# Fitting a Minibinder to an Integrase C-Terminal Domain

Let's begin with a phenylalanine. It sits on a helix of our target, between a methionine and an asparagine, offering a flat, oily ring to an approaching protein. The target is an integrase SSV1 C-terminal domain-containing protein from the TACK group, possibly just one domain of it.

Here is the target: MSEPKRSLYPWEVELLNTERRLWVKARTGEWVRRYLMFNGPSSVYEMFNEYKQYILAAKEAGYLKKTRKMPTFSSFAHFIYKLRKAGFIRKLTDDEMRKMGIDQTPLMRGGSPSYFPRSYVTITPLGMRADSWLNVYHRMRRGEL

And here is our starting minibinder, 63 residues long: SLEEVFEENKGLNFVEAKKKIKEKFEKKKEELGDDEEGILELELELQRVMALLTAKWVFENIS

Modelled complex:
Amino acid sequence: MSEPKRSLYPWEVELLNTERRLWVKARTGEWVRRYLMFNGPSSVYEMFNEYKQYILAAKEAGYLKKTRKMPTFSSFAHFIYKLRKAGFIRKLTDDEMRKMGIDQTPLMRGGSPSYFPRSYVTITPLGMRADSWLNVYHRMRRGEL
Amino acid sequence: SLEEVFEENKGLNFVEAKKKIKEKFEKKKEELGDDEEGILELELELQRVMALLTAKWVFENIS
Repeated sequence: MSEPKRSLYPWEVELLNTERRLWVKARTGEWVRRYLMFNGPSSVYEMFNEYKQYILAAKEAGYLKKTRKMPTFSSFAHFIYKLRKAGFIRKLTDDEMRKMGIDQTPLMRGGSPSYFPRSYVTITPLGMRADSWLNVYHRMRRGEL
Repeated sequence: SLEEVFEENKGLNFVEAKKKIKEKFEKKKEELGDDEEGILELELELQRVMALLTAKWVFENIS
């Protein structure tokens, strides 16, 4: 039985309190948008782990049913890919990661230098606009992403 | 304030600027102790300041 490692952030509480106006994928997209706005560029794996904590904390606080299925990394990564395809988030280049101060030193595990994901994403100016996210939500609902 | 820390450190790379802001946040949070309303206001200020830092970086690298 997993317990959350943290409570909900104030912006997560705000998001959950508006849930009846947003369908599930729109809420997930808004979570990703706010996460990137409030944490800056992040790896997809890091975001997934924090998204899991958000779901667990929301269950513990009674905002979500405890029986709600936990997301998988593959489903979350696919959702991130769709947001990239729509232009609302993008991957960082290696040069951009260096300019930001992100450590790119390879990790050695069992003789392989690259066991950990190095895919970092950031919000774009298009993604930062509130009205542009309505278009993403509508396209996702229609299956066009 | 956290906004002052942001302004004083916006010349640093993103990771270091974020670190300075977060360090000041934690220090101020400790000073507030059990002041739950004060802590909430500080967390909202952190959110605002982090959004400013992120926006600054996005426009410097995208615009």

Every structure and every change in binding that we discuss is computed, not measured.

The binder's second helix meets the target around N39, G40, P41 and M100. Its third helix runs from target P10 and W11, past our phenylalanine, F38, to P125 and M128. Each candidate makes a replacement in the best design so far, which we'll call the baseline.

## 1. E3Q

E3Q makes predicted binding stronger. This position on the binder's first helix has no steady contact with the target, as either glutamate or glutamine. A negative charge disappears, but the contacts don't explain the gain. We carry Q3 forward.

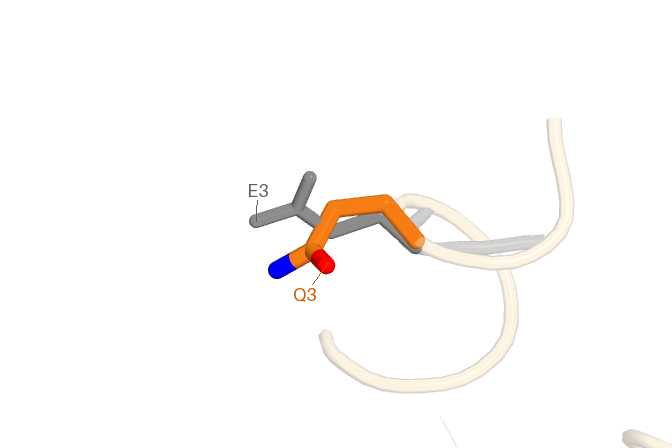
E3Q, with no target residue near enough to draw; in the close-ups, old side chains are gray, new ones orange and target residues blue. The close-ups each come from a single predicted structure, whose polar contacts are dashed; the discussion ignores those that don't recur across predictions.

## 2. A51N

The predicted change for A51N is a large decrease in binding. The alanine, on the binder's third helix, rests against target F38. With the larger, polar asparagine, no reliable bound arrangement emerges, so we have no new contacts to read. The baseline stands.

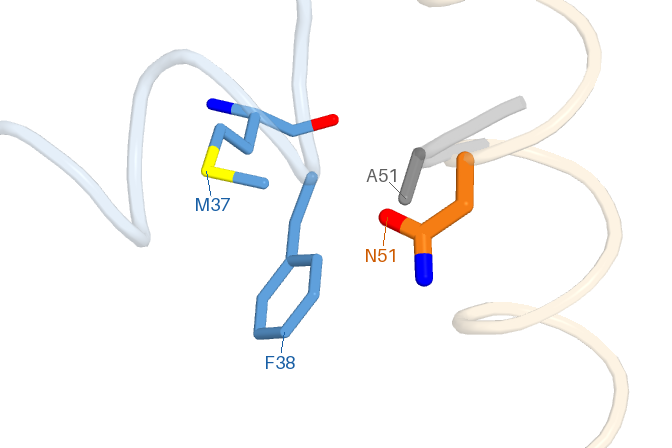
A51N beside target M37 and F38.

## 3. M50L

With M50L in place, the binder is expected to bind worse. Next door on the same helix, methionine lies against target F38 and N39. Leucine is also hydrophobic, but it leaves the complex uncertain. Perhaps its branched shape fits less readily than a slender, flexible chain. We keep M50.

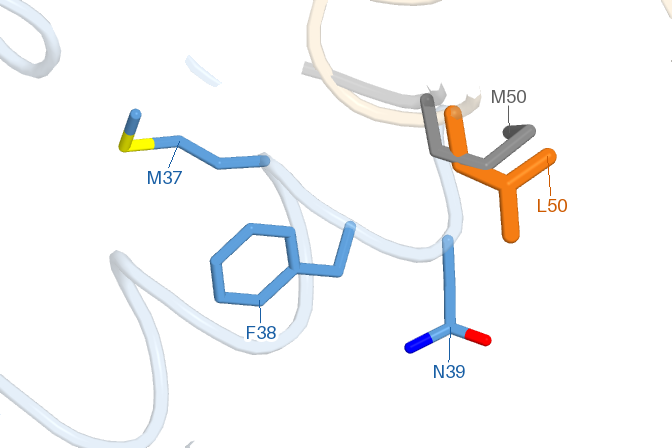
M50L with target M37, F38 and N39.

## 4. A55P

It seems from the prediction that the A55P variant binds far less strongly than the baseline. The alanine only grazes target M128, and the proline version has no dependable placement. Proline lacks the backbone hydrogen that helical bonding needs, so it probably disrupts the binder's third helix. A55 stays.

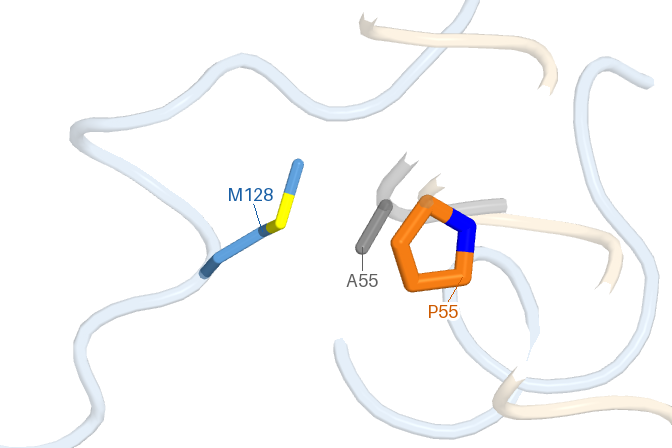
A55P near target M128.

## 5. M50F

M50F makes predicted binding weaker. You might imagine its ring pairing with target F38, but methionine's contacts with F38 and N39 give way to an unresolved complex. Taken with leucine, this suggests that hydrophobicity alone is not enough here. We keep the methionine.

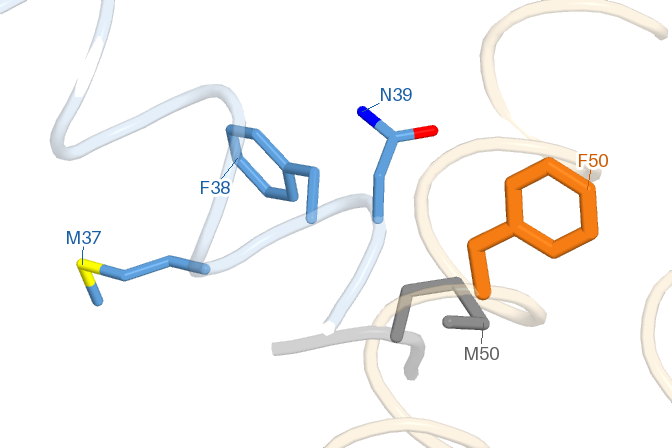
M50F with target M37, F38 and N39.

## 6. L40E

For L40E, the computed change is a steep drop in binding. This leucine, early in the binder's third helix, leans on target P10. With glutamate, we get no trustworthy picture of the complex. A charge is plausibly a poor partner for proline's nonpolar ring, and L40 remains.

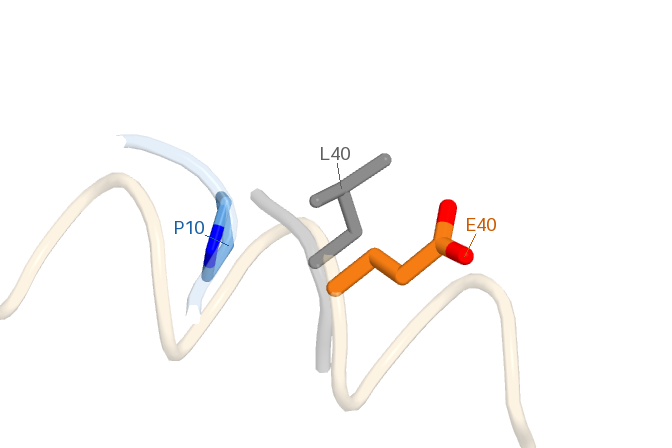
L40E next to target P10.

## 7. E43R

With E43R in place, the model suggests poorer binding. One helical turn along, glutamate also touches target P10, and so does the arginine. The charge reverses while the contact survives, so the contacts leave this loss unexplained. We stay with E43.

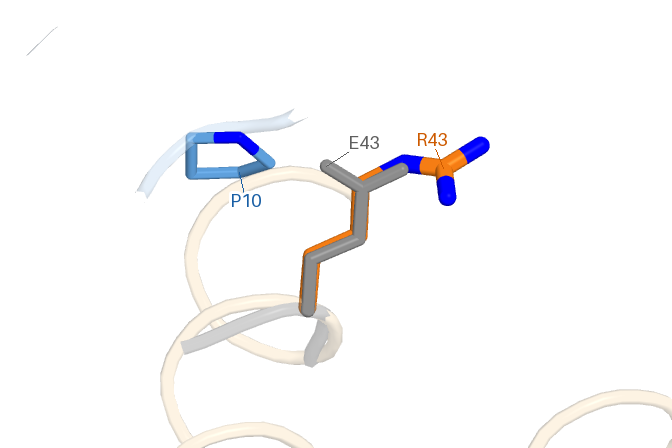
E43R next to target P10.

## 8. K22E

The K22E variant appears, in the prediction, to bind far more strongly than the baseline. Yet neither lysine nor glutamate, here on the binder's second helix, steadily touches the target. Elsewhere, binder F59 gains contact with target M128.

The target is rich in lysine and arginine, so a more negative binder might suit it, although removing a negative charge at position 3 also helped. The cause is uncertain. Our baseline becomes E3Q/K22E.

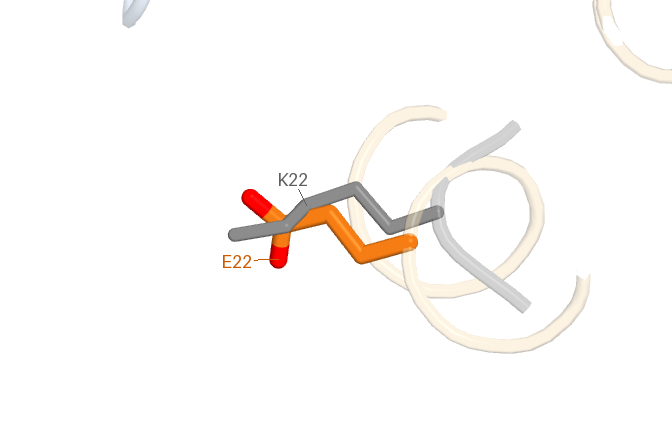
K22E, with no target residue close enough to show.

## 9. W57Y

W57Y leaves predicted binding about the same. The tryptophan, on the binder's third helix, spreads across target P41, L92, E96, M100 and T122. The smaller tyrosine lets go of P41 and E96.

Elsewhere, binder V15 shifts from target M100 to G101 and I102, binder F59 leaves target M128, and the backbone hydrogen bond between binder N61 and target R90 disappears. The new contacts may offset the losses. We keep W57.

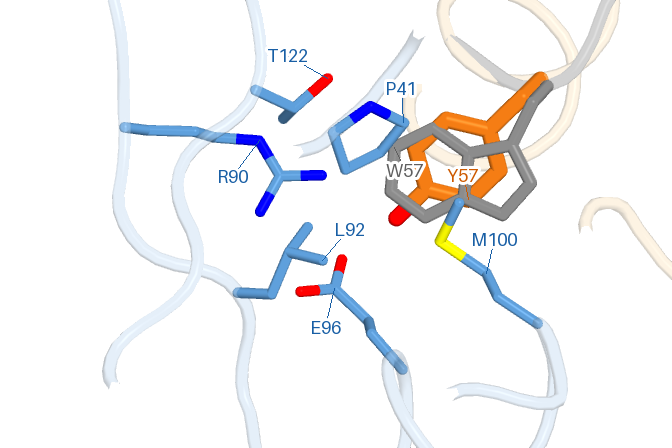
W57Y among target P41, R90, L92, E96, M100 and T122.

## 10. F14W

The computed effect of F14W is a large loss of binding. The phenylalanine, on the binder's second helix, sits against target G40, P41 and M100. Tryptophan keeps those partners and reaches N39 too. But binder K18 loses its hydrogen bond to the N39 backbone, and binder M50 loses touch with N39. The bigger ring probably crowds out useful neighbours. F14 stays.

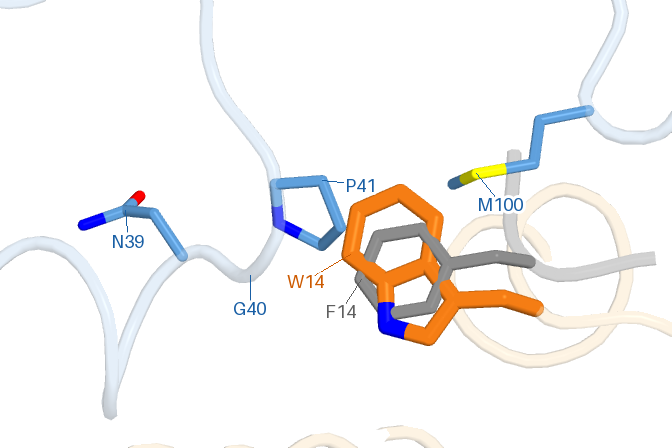
F14W with target N39, G40, P41 and M100.

## 11. F14I

With F14I in place, we expect roughly unchanged binding. Isoleucine holds on to target M100 but gives up G40 and P41. Binder V58 picks up target I123, while binder M50 and W57 lose target N39 and M100, respectively. This position apparently tolerates shrinking better than growing. With no gain, we retain F14.

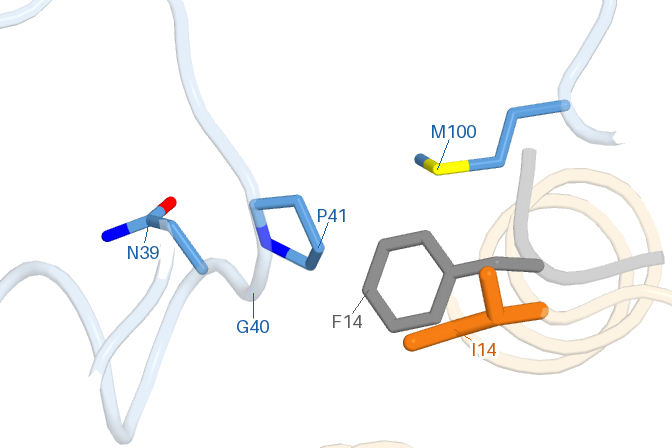
F14I with target N39, G40, P41 and M100.

## 12. A51N

On the present baseline, the A51N variant is predicted to bind far more strongly. Where alanine touches target F38, asparagine settles against M37. Binder L46 now reaches F38, and binder M50 loses target N39, suggesting that the helix seats itself a little differently.

Now recall candidate 2, where this same replacement fares badly. The only sequence difference is K22E. The contacts don't reveal how the positions are linked, but the predicted value of a replacement can depend on its background. We move on with E3Q/K22E/A51N.

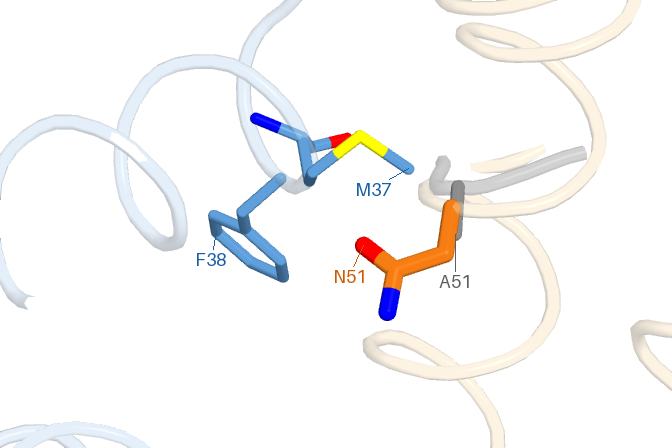
A51N beside target M37 and F38.

## 13. W57Y

W57Y now makes predicted binding weaker. Of tryptophan's broad patch, tyrosine retains only target M100, losing P41, L92, E96 and T122. The bond between binder N61 and target R90 goes again.

Around target M100, binder N13 gains a contact and binder F14 and V15 form backbone-to-backbone hydrogen bonds, though V15 stops nestling against it. Evidently these gains fall short. Tyrosine covers less ground in both backgrounds, and we keep tryptophan.

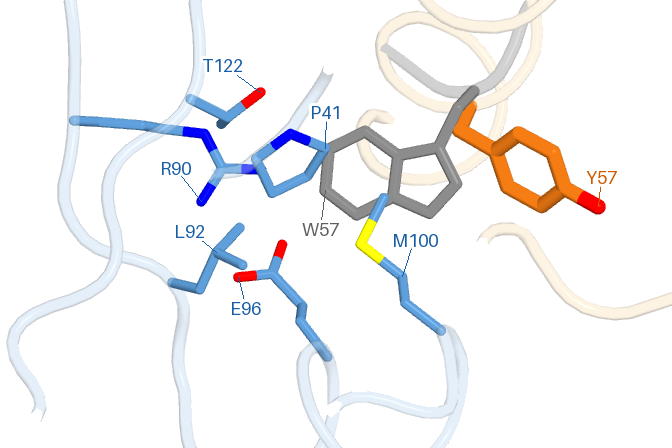
W57Y among target P41, R90, L92, E96, M100 and T122.

## 14. F59I

For F59I, the predicted change is essentially none. Near the end of the binder's third helix, phenylalanine touches target P125 and M128, whereas isoleucine merely brushes M128. The ring's contacts seem to contribute little. The baseline holds.

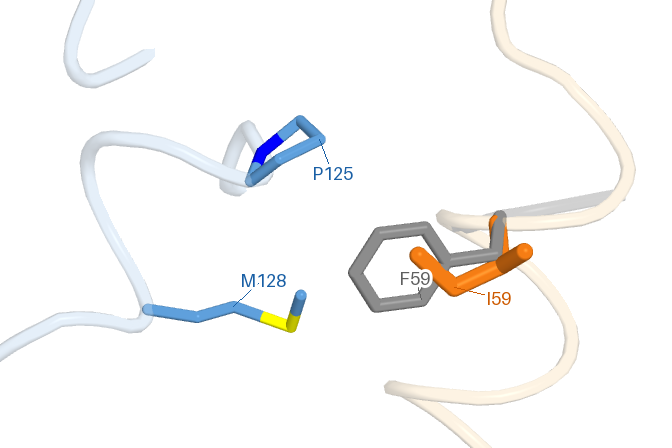
F59I near target P125 and M128.

## 15. I62L

With I62L in place, modelled binding is much the same. Both side chains, in the binder's terminal loop, rest on target P125. They match in size and oiliness, and the branching seems unimportant here. I62 remains.

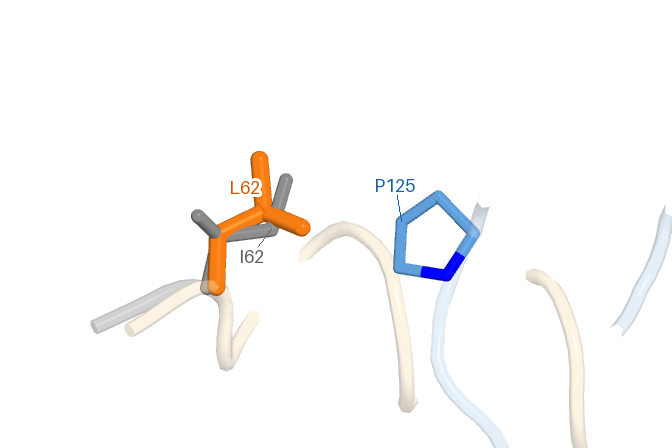
I62L next to target P125.

## 16. T54M

The T54M variant is expected to bind far less strongly than the baseline. Threonine, on the binder's third helix, touches target M37 and G40 and hydrogen-bonds to the M37 backbone. Methionine keeps the touches and adds P41, but has no hydroxyl for that bond.

Binder N13 and K18 gain contact with target M100 and N39, respectively, while binder W57 loses target E96 and binder F59 loses target P125. The missing bond and the extra bulk probably outweigh the gains. We keep T54.

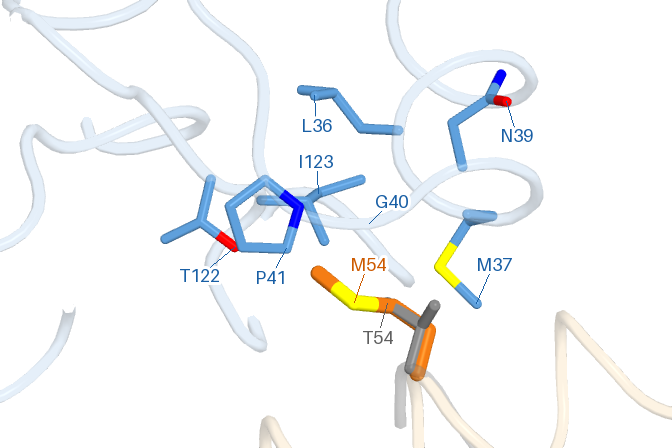
T54M among target L36, M37, N39, G40, P41, T122 and I123.

## What this target wants

Our best design is E3Q/K22E/A51N, with a confidently modelled interface and far stronger predicted binding than the start.

Its sequence is: SLQEVFEENKGLNFVEAKKKIEEKFEKKKEELGDDEEGILELELELQRVMNLLTAKWVFENIS

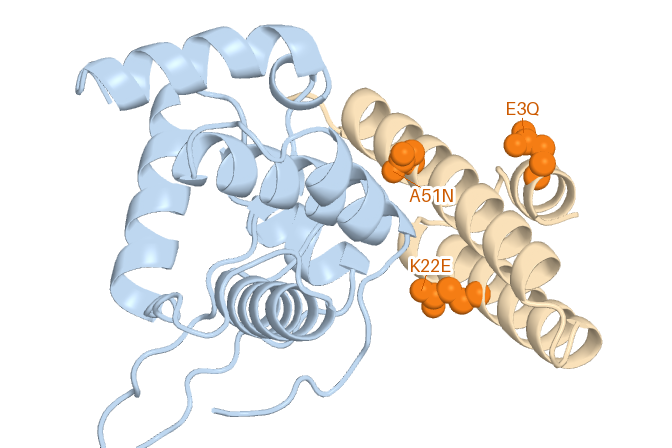
The final complex, with the target pale blue, the binder pale orange and side chains that differ from the start as orange spheres.

So what do the predictions favor? At the centre, they favor a binder helix shaped to target M37 and F38. Binder L46, Q47 and M50 surround the ring, with flexible methionine preferred to leucine or phenylalanine. A small hydroxyl-bearing residue at binder position 54 bonds to the M37 backbone, and asparagine suits position 51 when E22 is present.

On either side, they favor nonpolar cover: binder L40 on target P10, and a broad tryptophan at binder position 57 spanning target P41, L92 and M100. Binder position 14 takes a hydrophobic side chain no larger than phenylalanine, leaving room for binder K18 to bond to target N39. The edge at target P125 and M128 is more forgiving, accepting alternative hydrophobic residues at binder positions 59 and 62.

They argue against proline within the main binding helix, extra bulk at binder positions 14 and 54, glutamate at 40 and arginine at 43. And they favor Q3 and E22, neither of which steadily touches the target, so remember to look beyond the interface too.